Client: What is the target, and where does the binder sit?

Consultant: It is an IrrE N-terminal-like domain-containing protein from Angustibacter sp. Root456, possibly just one domain of it. The site is a mostly helical surface mixing arginines with nonpolar side chains.

Client: The target sequence is: MPAATIVRFPALGRAPGAVEVRVSWASDRRRRTAWSPWAELARRPDILLHRCRLDEGRGWWCPDERVILLDDRLDRRAARCVLAHELGHVVLGHTGLPDVTGADRLSARAEVAADQWAARRLVPRPELRRALALYPDDEAAAAAELDVTAEMLRVRLTDVVRRQGRLPRSS

The starting minibinder, our first parent sequence, is: DDDDEDEEDLNNLGLEDYDILGQYAKNQGKEDAKKSPEMREMIEAFVKSLKEQLKKVKDPAKRKAIEEILEIYSQ

Computed backbone of the complex, before any changes:
Amino acid sequence: MPAATIVRFPALGRAPGAVEVRVSWASDRRRRTAWSPWAELARRPDILLHRCRLDEGRGWWCPDERVILLDDRLDRRAARCVLAHELGHVVLGHTGLPDVTGADRLSARAEVAADQWAARRLVPRPELRRALALYPDDEAAAAAELDVTAEMLRVRLTDVVRRQGRLPRSS
Amino acid sequence: DDDDEDEEDLNNLGLEDYDILGQYAKNQGKEDAKKSPEMREMIEAFVKSLKEQLKKVKDPAKRKAIEEILEIYSQ
């Protein structure tokens, strides 16, 4: 069977595994209070998740088909982060429609926005403080504590810095 | 909603918030500055924000933390 069937099976684990996944989340006290991209996706039953071998990128939001594609080589943590990123495109309404400024510039800004959206949900500021206090010199350990990839942790840190530089200083 | 809470936290930085900023500065900042003009501008705005904070912050530990971050970007 092609990789498409495999991705539908893990995503359709929401149908048979939706009960199991939801029970697992409920029995994990840390996870019951944390935002989950799987729970976010479950609230959008019109969106199909499809795992397959991608020639380019690790994930795609296909707005016309209402499909999220995830590369089938992603491990659990990477898939969690990439799904959150694609849901960012869904929530922010990114369509990929051309505009007067050109697709490349729009795509780059949309990618940054989706990353920022995902990072803020996956890594709330209090959890970021806690993880860095536990592992001040070990980025990989801090990322693992947060159940994100090191790449997503770096996205979150960049987001904090970007917002810090945009805030006006007044007395 | 979460953005509003994050912005409030950034306006009222505790000492551990400077640890977050320092983590970025020592591990990502210089490489990010080379990635694009937009990232360089972001870092310049960040540095400027810290310099303004240093004028107002009295806590010696926070001042030391800010100075250490600024030293990373001085060269």

Consultant: The binder has an acidic N-terminal loop followed by three helices. It is 75 residues long, so any higher residue number belongs to the target. All structures, and all verdicts on whether binding rises, falls or holds, are computed rather than measured.

Client: Does the Q28D, A45T variant bind less well than the parent sequence?

Consultant: Yes, far less well in the prediction, which finds no reliable binding arrangement. In the parent, Gln28 on helix 1 hydrogen-bonds to Thr158 and the backbone of Arg154, and lies against Leu157. Ala45 on helix 2 rests on Gly165. Aspartate is shorter and cannot donate hydrogen bonds, while threonine adds bulk, so either could matter.

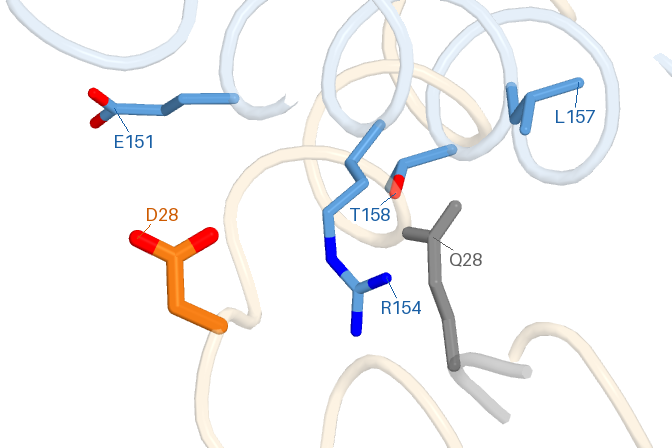
Q28D overlaid on the parent's pose near Arg154, Leu157 and Thr158, with the old side chain gray, the new one orange and target residues blue. These views use one predicted model apiece and draw its polar contacts as dashes; some don't hold up in repeat predictions, and the text doesn't count them.

Client: Is E7D with N11T and Q53R a favourable change?

Consultant: No, it is predicted to be strongly unfavourable. All three original residues only graze the target. Asp7 in the loop gains a salt bridge to Arg125, Arg53 on helix 2 hydrogen-bonds to Gln164, and Thr11 makes no lasting contact. Meanwhile, binder Ile20 loses Val160 and Tyr24 loses Thr158. The new polar contacts apparently don't compensate.

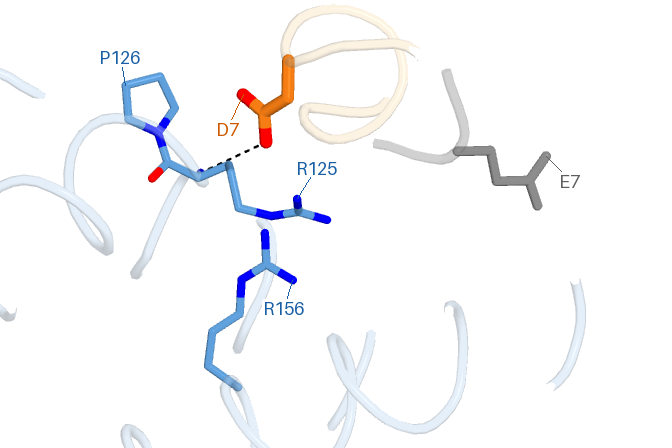
E7D near Arg125 and Arg156, with the parent overlaid on the variant's pose.

Client: Does the L10F, Y24F variant hold on more tightly?

Consultant: Seemingly not; its modelled grip loosens. Loop residue 10 keeps Arg163 and Gln164 but trades Leu167 for Arg125 and Val160. On helix 1, Phe24 covers Leu157, Thr158 and Val161 as tyrosine does. However, Gln28 loses its backbone bond to Arg154, and Asp6 its salt bridge to Arg156. Either the larger loop residue or the missing hydroxyl might unsettle them.

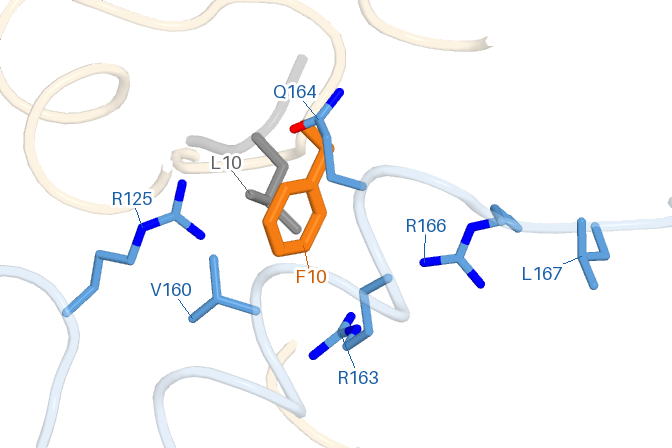
L10F among Arg125, Val160, Arg163, Gln164 and Leu167.

Client: Do I20L and Q23I make it a weaker binder?

Consultant: Yes, a weaker one by prediction. On helix 1, Ile20 nestles among Leu128, Arg129, Leu132 and Val160; leucine, branched differently, misses Val160. Ile23 touches Pro136 instead of glutamine's partner Leu132, and Tyr24 loses Thr158. Both new residues are nonpolar, so shape probably matters here too.

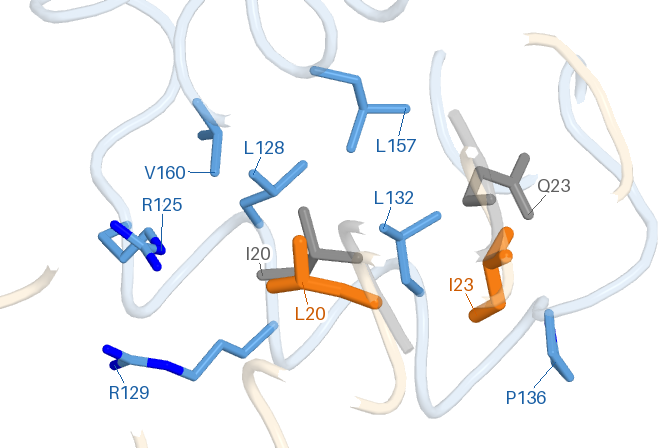
I20L and Q23I beside Leu128, Leu132, Pro136 and Val160.

Client: Does Q28L with A45V and Q53K bind less well than the parent?

Consultant: Yes, it is expected to bind far less well. Leu28 still touches Arg154, but loses Leu157 and cannot form glutamine's hydrogen bonds. Val45 stays on Gly165, and Lys53 only brushes Gln164, as before. The missing amide is my main suspect, though it isn't tested alone.

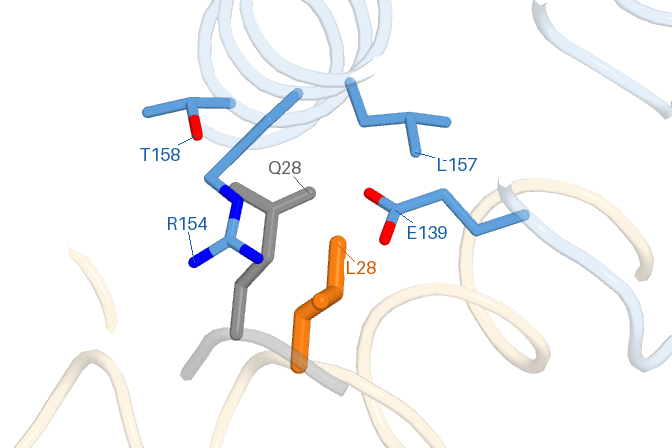
Q28L near Arg154, Leu157 and Thr158.

Client: Are L10A, Q23D and Q28N favourable together?

Consultant: No, the prediction is unfavourable, with the binder sitting differently. Ala10 gives up leucine's packing and hydrogen-bonds to Arg125 through its backbone. Asp23 leaves Leu132 and scarcely reaches Pro136. Asn28 keeps an amide but bonds to the backbone of Glu139 instead of Arg154 and Thr158, hinting that glutamine's length matters too.

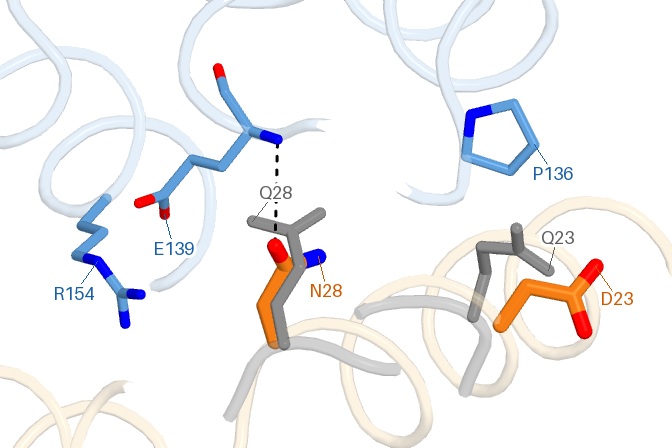
Q28N and Q23D near Pro136, Glu139 and Arg154, with the parent overlaid on the variant's pose.

Client: Does the D3Q, L13F, M42Q variant grip more tightly?

Consultant: Seemingly not; it is predicted to be far worse, with no dependable pose. Neutralising loop residue Asp3 removes the charge that pairs with Arg120. Met42 on helix 2, which lies against Thr158 and Arg162, turns polar, and Leu13, at the fringe near Gln164, grows bulkier. Their effects can't be separated.

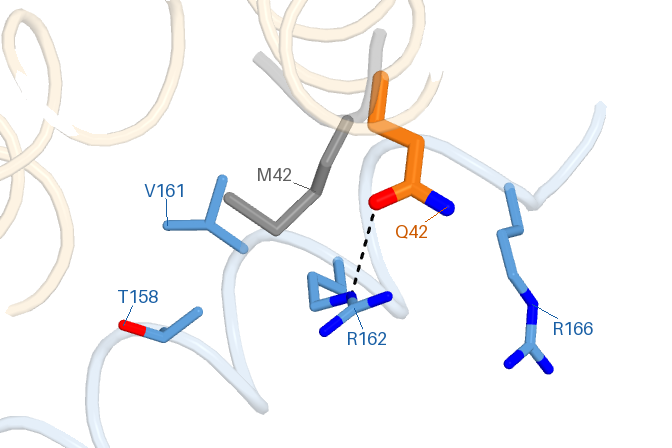
M42Q near Thr158, Val161 and Arg162.

Client: Do I20D, Y24V and M42Y weaken binding?

Consultant: Yes, greatly in the model, and no convincing complex emerges. Asp20 would put a charge against Leu128 and Leu132, Val24 removes the ring covering Leu157 and Val161, and Tyr42 replaces a flexible chain with a bulky ring. Together they plausibly disrupt the interface's nonpolar centre.

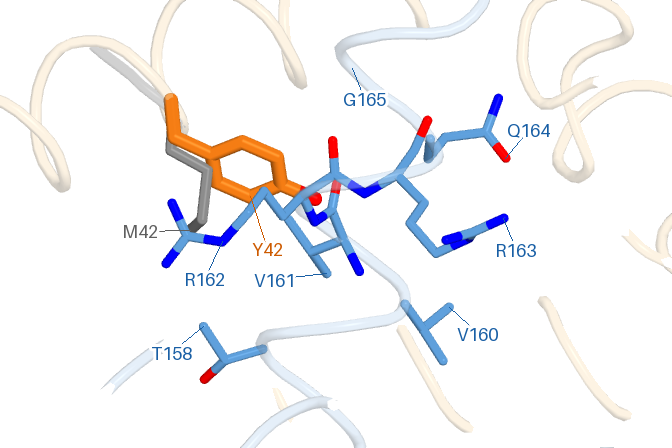
M42Y overlaid on the parent's pose near Thr158, Val161 and Arg162.

Client: Does the Q23F, E31K variant bind less well than the parent?

Consultant: No, it is predicted to bind better, and becomes the parent sequence. Where Gln23 touches only Leu132, Phe23 also reaches Pro136, Glu139 and Leu157, although Ile20 loses Val160. Position 31 on helix 1 has no stable contact before or after. A broad ring filling this largely nonpolar patch is the likelier explanation, but the charge reversal could contribute.

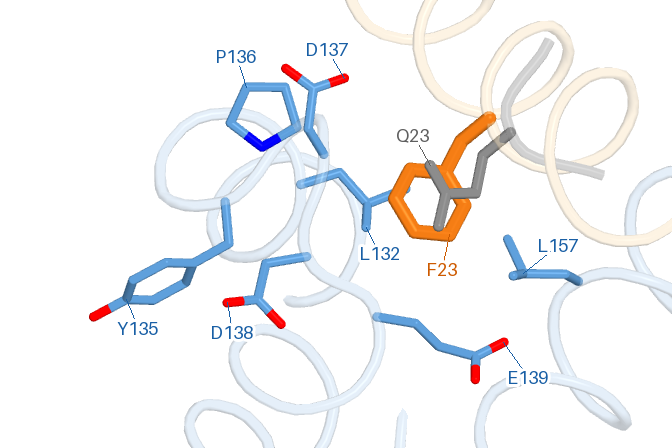
Q23F among Leu132, Pro136, Glu139 and Leu157.

Client: Is L10W with Y24W and Q53N a favourable change?

Consultant: No, it is computed to be very unfavourable. Trp10 only skims Leu167, which leucine rests on, and Asn53 remains marginal. Trp24 keeps tyrosine's partners and adds a hydrogen bond to Thr158, but Gln28 loses its bonds to Thr158 and Arg154. The bigger ring may be displacing that glutamine.

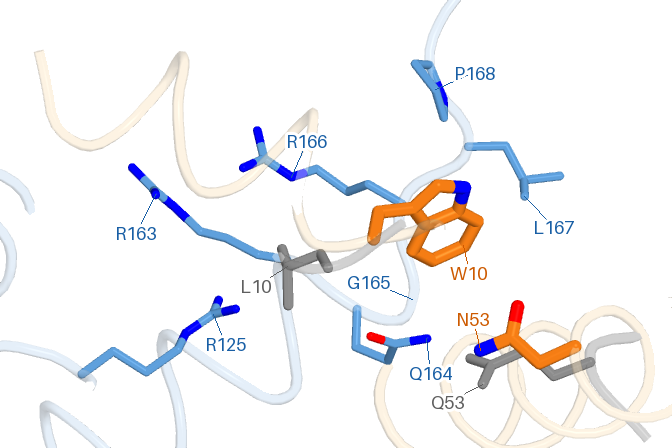
L10W and Q53N near Arg163, Gln164 and Leu167.

Client: Does the E7D, I20T, F23M variant hold on more tightly?

Consultant: Seemingly not; the predicted grip is much looser and the binder shifts. Thr20, smaller and more polar, keeps only Leu132, while Met23 keeps only Pro136. Asp7 has no lasting contact, and Gln28 again loses its hydrogen bonds. Less nonpolar bulk on helix 1 probably lets it slip.

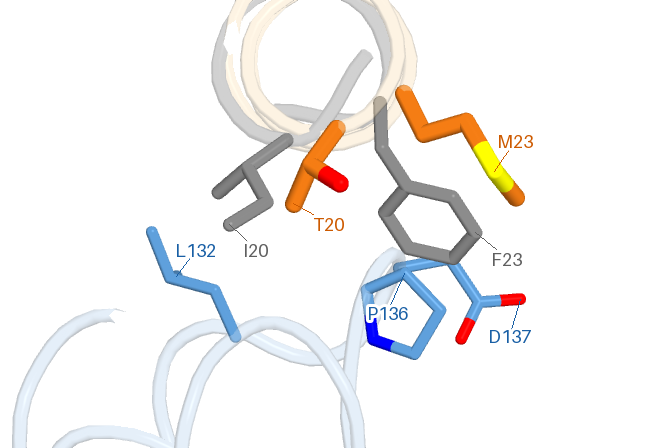
F23M and I20T near Leu132 and Pro136, with the parent overlaid on the variant's pose.

Client: Do D19Q, A65M and Y73F make it a weaker binder?

Consultant: Not weaker; stronger, in fact, by prediction, so this becomes the parent sequence. Neither position 19 on helix 1 nor 65 and 73 on helix 3 touches the target consistently, before or after. Gln28 regains contact with Leu157, but the contacts don't really explain the gain. An effect on the binder's own fold is possible.

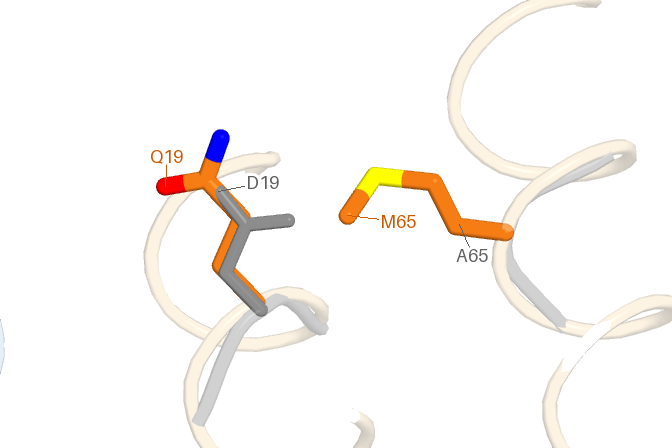
D19Q and A65M, with no target residue close enough to draw.

Client: Does the E16P, M39N, M65A variant bind less well than the parent?

Consultant: No, about as well in the model, and the parent stays. Pro16 on helix 1 leans on Arg129 as glutamate does, and position 39 on helix 2 stays peripheral. Ala65 makes no contact, and this reversion suggests Met65 is not essential to the previous gain.

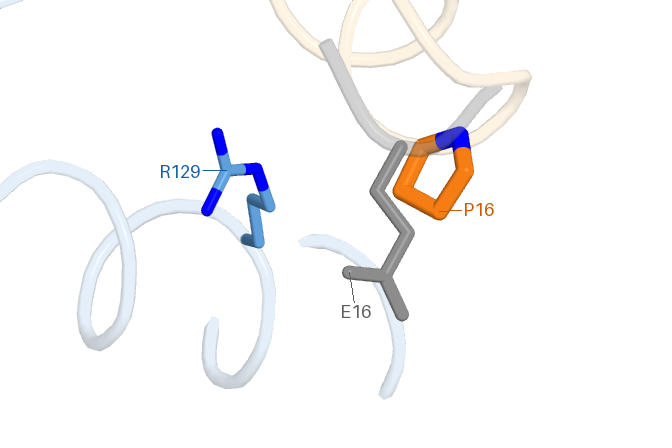
E16P beside Arg129.

Client: Is N11K with E16P and A45T favourable?

Consultant: It is predicted to be neutral, so it isn't kept. Lys11 remains at the fringe, Pro16 again meets Arg129, and Thr45 sits on Gly165 like alanine, though Gln28 loses Leu157. Tolerance of threonine here points to Q28D as the likelier problem in the first variant, although the parent differs.

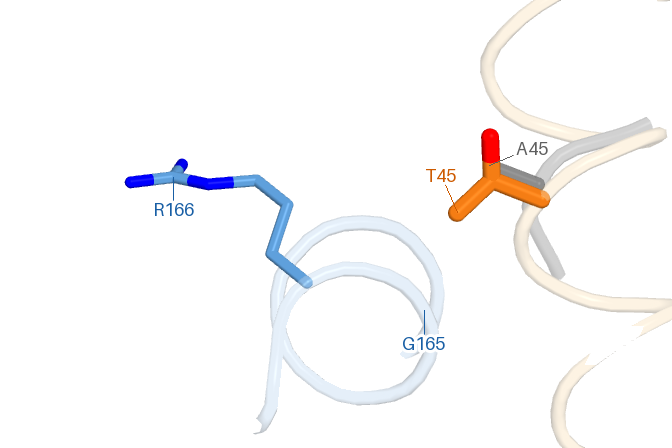
A45T beside Gly165 and Arg166.

Client: Does the D2N, D17L variant grip more tightly?

Consultant: Seemingly not; its computed grip loosens sharply. Asn2 in the loop loses aspartate's salt bridge to Arg121. On helix 1, Asp17 pairs with Arg125 and Arg129, whereas Leu17 lies against Leu157 and Val161 in a shifted pose. Ile20 also loses Leu128. The charge pairs probably help position the binder.

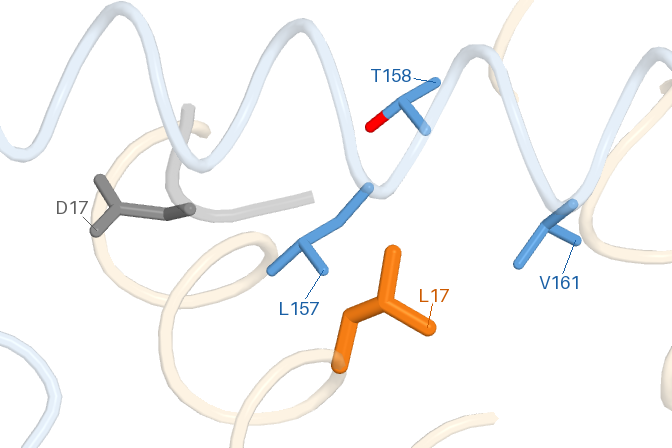
D17L near Leu157, Thr158 and Val161, with the parent overlaid on the variant's pose.

Client: Do D1L and F46Q make it a weaker binder?

Consultant: Yes, much weaker, the model says. Position 1 has no stable contact either way. Phe46 on helix 2 covers Val161 and Gln164; glutamine keeps Val161 and bonds to the backbone of Gly165, but loses Gln164. Leu10 also loses Arg163 and Gln164. A hydrogen bond seems a poor substitute for the ring.

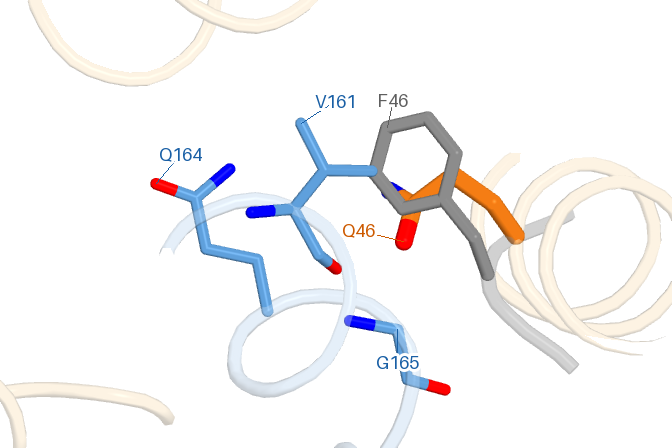
F46Q near Val161, Gln164 and Gly165.

Client: Does the E5M, D32S variant bind less well than the parent?

Consultant: No, it is expected to bind about as well, and the parent stays. Glu5 in the loop forms salt bridges with Arg125, Arg156 and Arg163. Met5 instead lies against Arg125 and bonds to Arg163 through its backbone, while Ser32 on helix 1 loses a faint touch on Thr158. Those bridges appear replaceable, perhaps because the loop is flexible and exposed.

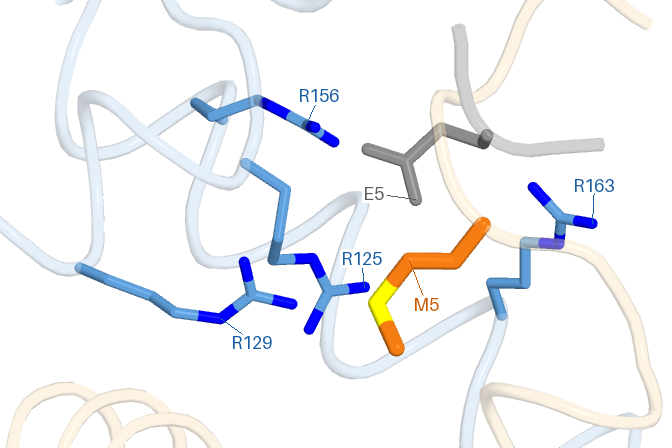
E5M near Arg125, Arg156 and Arg163.

Client: Which design is best overall?

Consultant: The one carrying Q23F, E31K, D19Q, A65M and Y73F. It is predicted to bind far better than the start, with a confidently modelled interface. Its sequence is: DDDDEDEEDLNNLGLEDYQILGFYAKNQGKKDAKKSPEMREMIEAFVKSLKEQLKKVKDPAKRKMIEEILEIFSQ

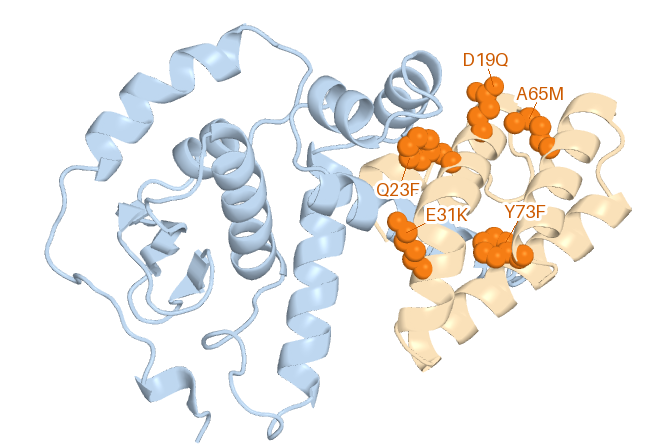
The final complex, with the target pale blue, the binder pale orange and side chains that differ from the start as orange spheres.

Client: What does this target want from a binder?

Consultant: The predictions favour a nonpolar centre with polar anchors, though mutations always come in groups, so individual roles are inferred. On helix 1, that means isoleucine at 20 against Leu128 and Leu132, phenylalanine at 23 between Leu132, Pro136 and Leu157, and tyrosine at 24 over Leu157 and Val161. Helix 2 adds Met42 against Thr158 and Arg162, and Phe46 against Val161 and Gln164.

The favoured anchors are Gln28, long enough to hydrogen-bond to Thr158 and the Arg154 backbone, and Asp17, paired with Arg125 and Arg129. The design also retains Leu10 against Arg163, and salt bridges from Asp2 to Arg121 and Lys26 to Asp137. Positions 5, 16 and 45 look more forgiving.

The predictions argue against shrinking the central side chains or making them polar, adding bulky rings at 10 or tryptophan at 24, and replacing Gln28 or Asp17. A new salt bridge or hydrogen bond does not seem worth disturbing that arrangement.